The target is a tail fiber assembly protein.

Target sequence: MQVRNPKYNAVGSVDCEIEHEVFGWIPFTASPDDVEESGRLIYAAIMAGEHGEIAAYEPPPAPVYTREEIEALRARAYADPITGSDRMFAEASRMQLMGEEGWEAVRDAAIVRYNEIREQYPLPAV

Starting minibinder sequence: SEEEEKFKFYSRELLKIGRRYFRHNPDEPEKFRELVIRVFMRKGLPESMGKEIYEEVMRRLKEEQ

Backbone model:
């Protein structure tokens, strides 16, 4: 049984790949308490150093978004039919045109929401 | 047909792999889907066949729950 790329996961088991006769390299998680004997045996072999050094657990990196991705996230948030600022600006504009009282408060709330969205999704450093 | 026999064979073998995979990775169905598709592309089989097999394997796994 060929094993490659052993690496600790978040729960202390070892993620790796094994060479499957039909499918080639497939993902495999080895643990000492696996219900299957093969999982326990592969774990023991890995821990004995038979398949090289076990890479340390690497937590997933925080997402790094491009400027374009941030702009898309913002556009989606602005346009949200319930929580977005676009609908609030449209409401304030309609109220103003129709002479409805209170349009300034809706506009001001829209500005607050717009700025909240921009803070939620900051542009990457230049 | 030969295509039906291939579908049945690969579905059965991937079901074995999937049972184990989801025991250790219960919340990651997209990673398993990508594996199935990638394996079939490496074998020179249509991506659509890999998708169909993935869906059949997932159906059978749900029946076993």
């Amino acid at each position: 049984m060929q094993v490659r790329n052993p690496k600790y996961n978040a729960v202390g088991s070892v993620d790796c790949e094994i060479e499957h006769e039909v499918f080639g390299w497939i993902p495999f998680t080895a643990s000492p308490d696996d219900v299957e004997e093969s999982g326990r045996l592969i774990y023991a072999a890995i821990m004995a150093g038979e398949h090289g050094e076990i890479a340390a657990y690497e937590p997933p990196p925080a997402p790094v978004y491009t400027r374009e991705e941030i702009e898309a996230l913002r556009a989606r948030a602005y346009a949200d039919p319930i929580t977005g600022s676009d609908r609030m600006f449209a409401e304030a504009s309609r109220m103003q045109l129709m002479g409805e009282e209170g349009w300034e408060a809706v506009r001001d709330a829209a500005i607050v929401r717009y700025n909240e969205i921009r803070e939620q999704y900051p542009l990457p450093a230049v | 047909s030969e295509e039906e026999e291939k579908f049945k064979f690969y579905s059965r073998e991937l079901l074995k792999i999937g049972r184990r995979y989801f025991r250790h990775n219960p919340d990651e169905p997209e990673k398993f889907r990508e594996l199935v598709i990638r394996v079939f592309m490496r074998k020179g089989l249509p991506e659509s066949m890999g998708k169909e097999i993935y869906e059949e394997v997932m159906r059978r796994l749900k029946e076993e729950q």

All structures and binding effects here were computed rather than measured, so they may be mistaken.

The first variant was H24V/L35F. In the starting binder, H24 on helix 1 lay against target T29 and hydrogen-bonded to D34, while L35 on helix 2 touched target I26 and P27. The pair scored below the start. The new phenylalanine also reached target F23, but valine could not bond to target D34. Binder R23 picked up a salt bridge to that aspartate, while binder R20 lost its hydrogen bond to the target's T29 backbone. The lost bonds may explain the drop, though the replacements were not separated.

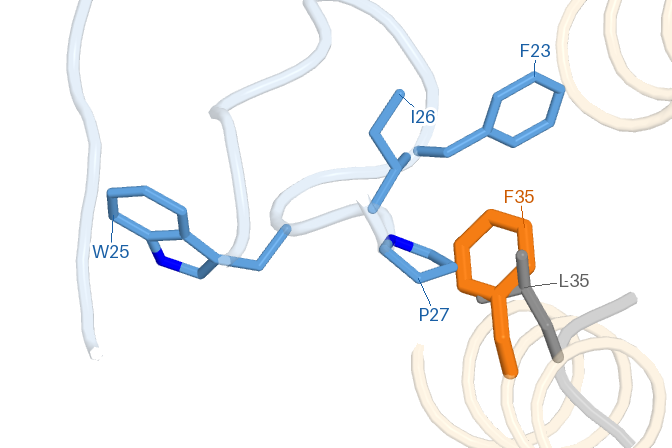
L35F is shown with target F23, W25, I26 and P27, with the old side chain gray, the new one orange and target residues blue. Here and below, any dashes link polar atoms that lie close in one sampled model; a bond that most other predictions lack is treated as absent in the text.

Y21V/R23H changed helix 1, where Y21 rested on target P27, and R23 touched target V35 and formed a salt bridge with E36. This variant came out far behind the start in the prediction. It could not be placed reliably on the target, so its contacts were unknown. Losing the ring against proline, the charge beside glutamate, or both could have been responsible.

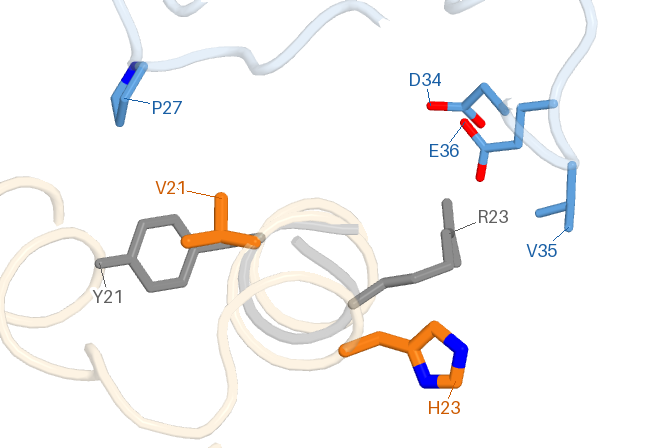
Y21V/R23H is overlaid on the earlier design's pose, beside target P27, D34, V35 and E36.

F9L replaced a helix 1 ring that touched target V22. It scored about level with the start and was not kept. Leucine made no consistent contact with the target, which suggested that the ring's contact contributed little.

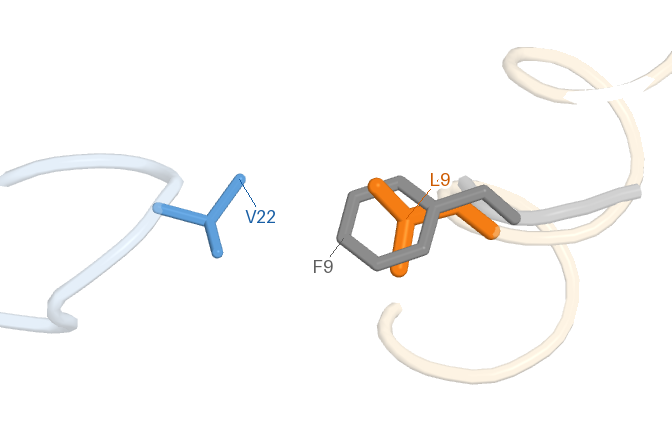
F9L is shown near target V22.

H24R put arginine in place of the histidine that contacted target T29 and D34. The predicted effect was negative, so the start remained the best design so far. Arginine still touched target T29 but bonded to S31 instead of D34, and binder R20 lost its bond to the target backbone. New contacts from binder Y10 to target V22 and binder R42 to the target's W25 backbone apparently did not compensate.

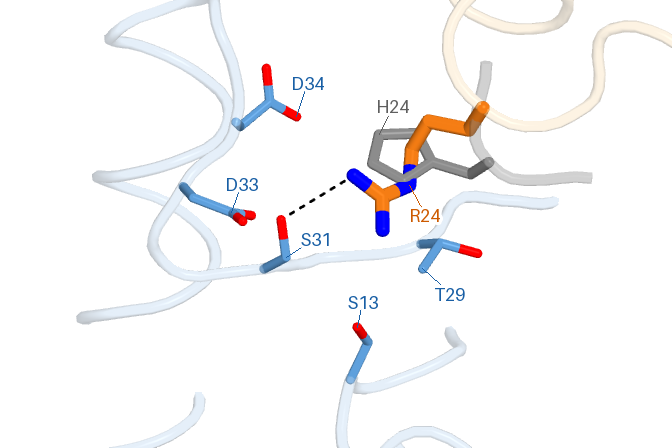
H24R is shown among target T29, S31, D33 and D34.

N25K altered a binder loop residue that only grazed target T29. The variant was predicted to bind more tightly and became the best design so far. Lysine formed a salt bridge with target D15, and binder R23 gained one with target D34. A long, positive side chain probably suited this spot because it could reach an acidic group that asparagine left unpaired.

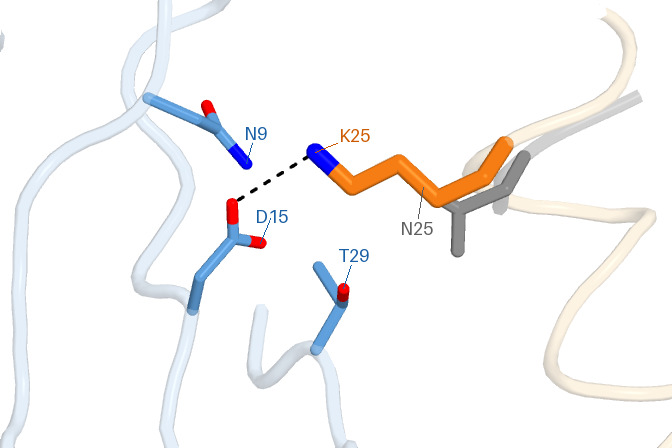
N25K is shown with target N9, D15 and T29.

On that background came F9I/L35F, where binder F9 had been touching target V22 and binder L35 target P27. The combination scored above N25K alone, and both replacements were carried forward. Isoleucine had no lasting target contact, while the new phenylalanine covered target I26 as well as P27. Broader nonpolar packing on that strand was a plausible reason, but neither replacement was tested alone.

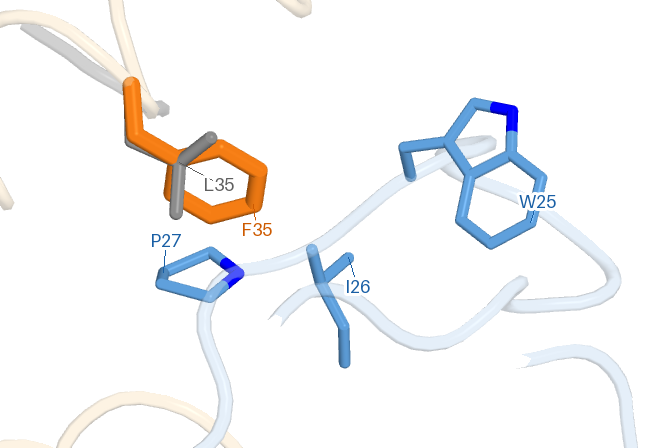
L35F is shown beside target W25, I26 and P27.

K25A trimmed the loop lysine that paired with target D15 down to a methyl group. It scored far below the best design so far. Alanine made no persistent contact with the target, supporting the idea that the salt bridge accounted for the benefit of lysine.

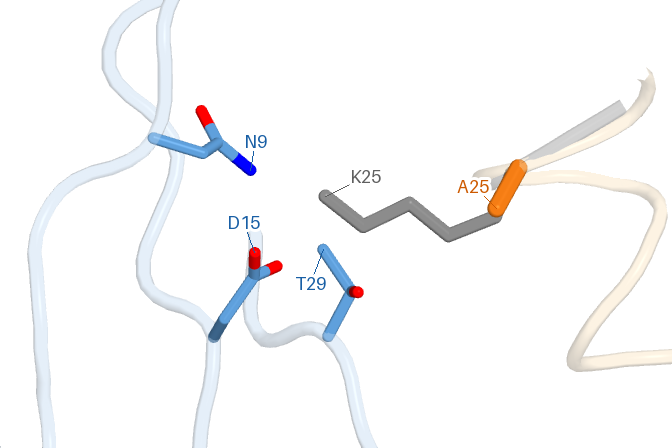
K25A is shown with target N9, D15 and T29.

H24R was then tried on the F9I/N25K/L35F background, where histidine still met target T29 and D34. The predicted effect was strongly negative. Arginine touched target T29, bonded to S31 and formed a salt bridge with D33. However, binder R20 lost its bond to the target's T29 backbone, and binder R23 let go of target V35 and E36. The longer side chain seemed to gain its own contacts at its neighbors' expense.

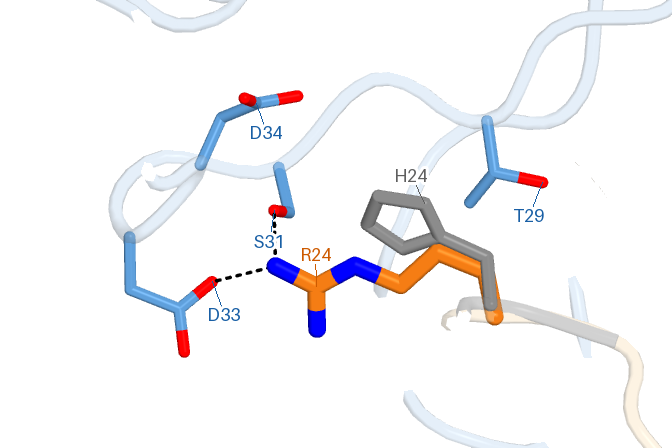
H24R is shown with target T29, S31, D33 and D34.

I17Q/H24Q placed glutamines along helix 1, replacing the isoleucine against target F23 and I26 and the histidine at target T29 and D34. This variant was predicted to bind much more weakly than the best design so far. No dependable binding arrangement emerged. Burying an amide among hydrophobic groups is usually costly, and glutamine may not have matched histidine's geometry, but their shares of the loss were unknown.

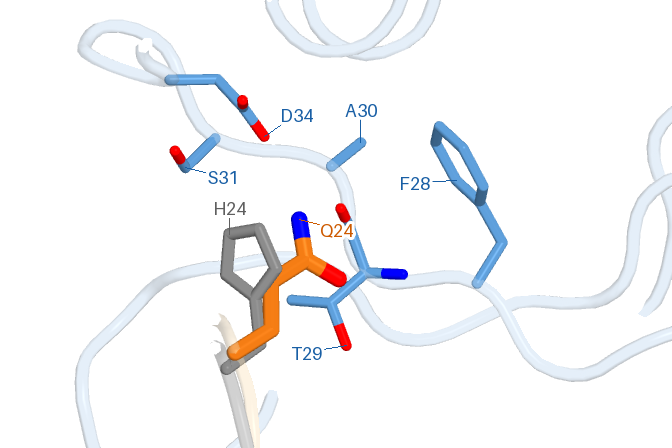
H24Q is superimposed on the earlier design's pose, near target F28, T29, S31 and D34.

K43Y changed a helix 2 lysine that lay along target V22 and F23 and hydrogen-bonded to the V22 backbone. In the prediction it came out behind the best design so far. Tyrosine kept the bond and the packing at target V22 but no longer touched F23. Lysine's flexible chain may have fitted this edge better than a rigid ring.

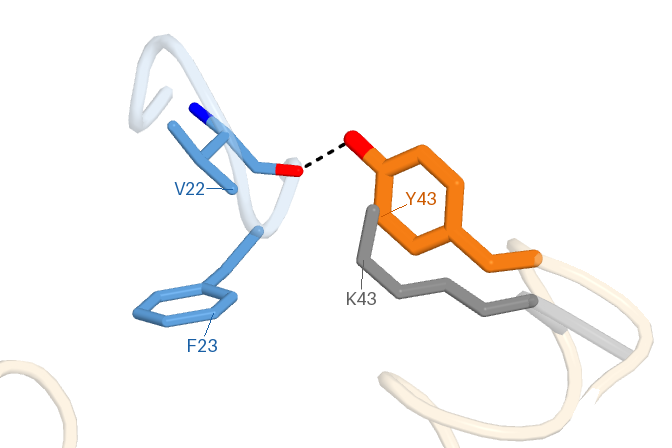
K43Y is shown beside target V22 and F23.

F40I, also on helix 2, replaced a residue with no regular target contact. The predicted effect was positive, and it joined F9I/N25K/L35F in the best design so far. Isoleucine did not engage the target either, so the contacts did not explain the gain. A change in the binder's own packing was one possibility.

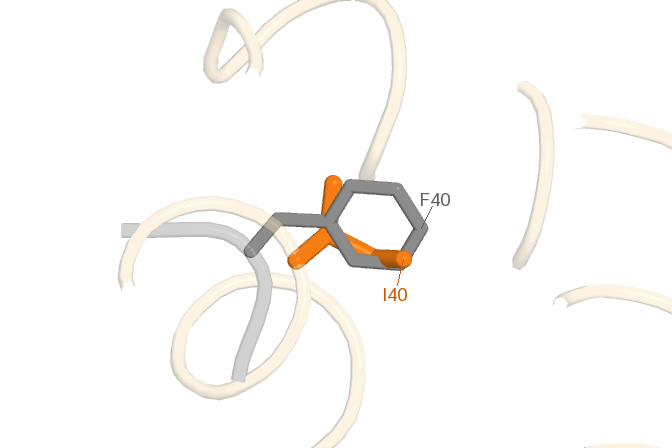
F40I is shown with no target residue close enough to draw.

I17L exchanged one isomer for another at the helix 1 position nestled against target H20, F23 and I26. It came out far behind the new best design in the prediction. Leucine touched the same residues, but binder Y21 lost target P27 and binder K25 lost its salt bridge to target D15. Moving the side chain's branch point may have shifted how the helix sat, with consequences farther along the interface.

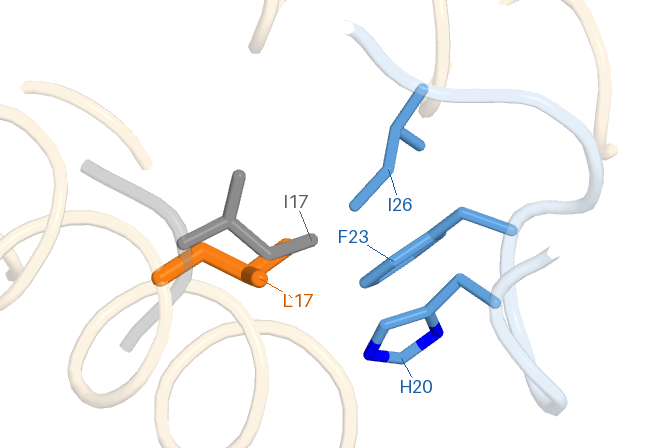
I17L is shown against target H20, F23 and I26.

K25Q/F35D replaced both the lysine paired with target D15 and the ring covering target I26 and P27. Predicted binding was far weaker than for the best design so far, and the binder's position on the target was uncertain. Glutamine removed the positive charge, while aspartate put a negative one at a nonpolar patch. Either could have hurt.

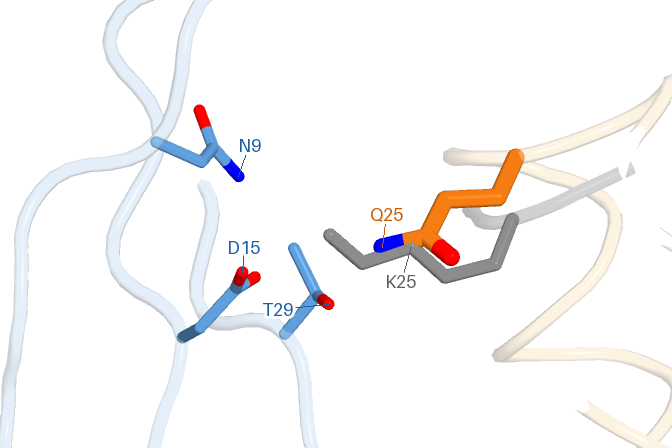
K25Q is shown with target N9, D15 and T29.

K25H changed only the loop lysine that formed the salt bridge with target D15. The variant scored below the best design so far. Histidine hydrogen-bonded to target T29 instead, and binder Y21 lost contact with target P27. Being shorter and mostly uncharged, histidine was probably a poor substitute as a partner for the aspartate.

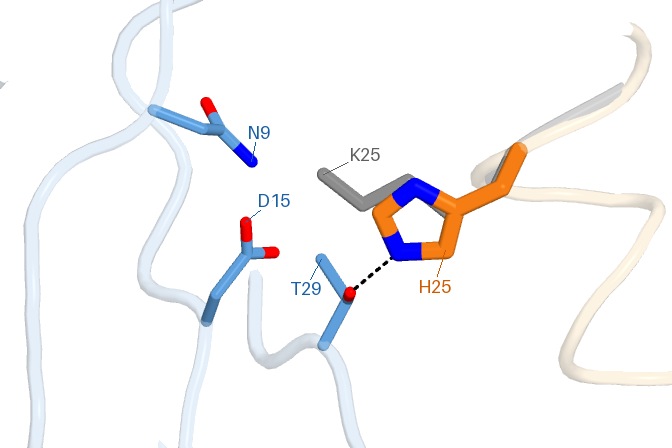
K25H is shown near target N9, D15 and T29.

In L14F/H24K, the affected helix 1 residues were the leucine touching target F23 and the histidine contacting target T29 and D34. The prediction put this pair far behind the best design so far. There was no trustworthy model of the complex to inspect. Crowding around target F23 was possible, as was a loss of histidine's fit, in line with the other replacements of binder H24.

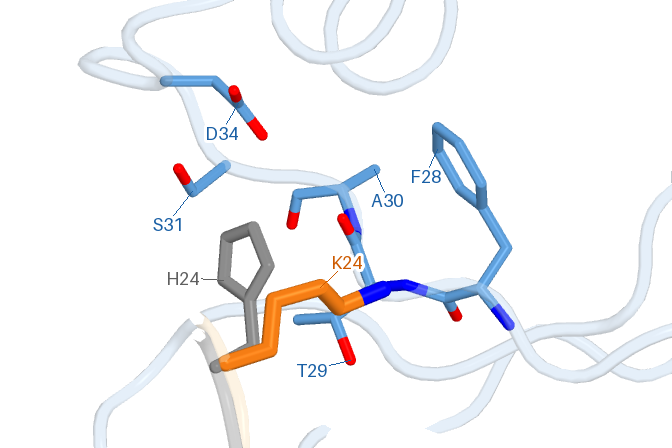
H24K is overlaid on the earlier design's pose, with target F28, T29, S31 and D34.

E13L replaced a helix 1 glutamate that leaned on target F23. Predicted binding was essentially unchanged, and the replacement was not kept. Leucine touched target V22 as well as F23, so extra nonpolar contact here seemed to offer little.

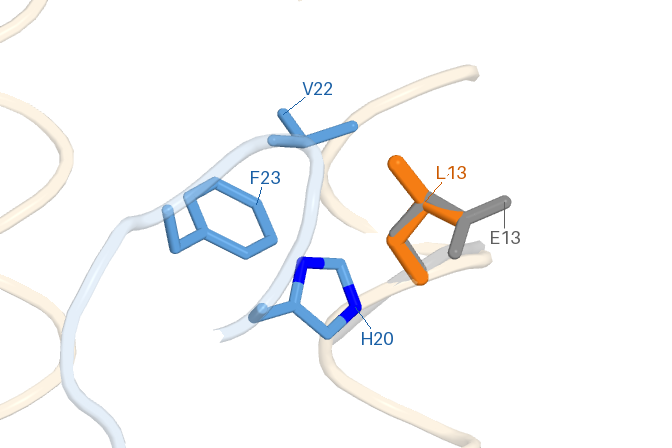
E13L is shown with target H20, V22 and F23.

The best design overall was F9I/N25K/L35F/F40I, which scored far above the start and had a confidently predicted interface.

Final sequence: SEEEEKFKIYSRELLKIGRRYFRHKPDEPEKFREFVIRVIMRKGLPESMGKEIYEEVMRRLKEEQ

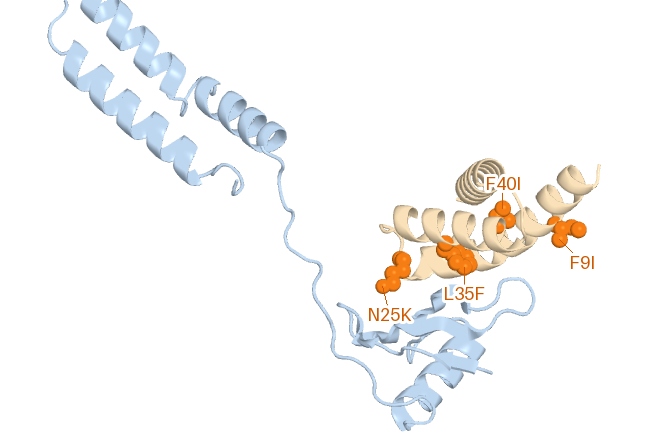
The whole final complex is shown with the target pale blue, the binder pale orange and the side chains that differ from the start as orange spheres.

For this target, the predictions favored a binder with a hydrophobic patch next to a polar, positively charged one. In the first, binder Y10, E13, L14, I17 and V39 gathered around target F23, binder F35 covered target I26 and P27, and binder Y21 also met that proline. Shape appeared to matter, since binder position 17 strongly preferred isoleucine to leucine. Binder position 43 did better with lysine than tyrosine beside target V22, and position 40, off the interface, with isoleucine than phenylalanine. Binder F35 came out ahead only together with F9I.

In the polar patch, the predictions favored lysine at binder position 25 for target D15, and histidine at position 24 for target T29 and D34. The best design also kept binder R20 and R23 facing the target's acidic loop around D34 and E36, although neither was replaced alone. The models argued against removing the charge of binder K25 or replacing H24, even with a residue that made new contacts. Less directly, from paired replacements, they disfavored polar groups at binder positions 17 and 35. Binder positions 9 and 13 tolerated leucine but gained nothing from it.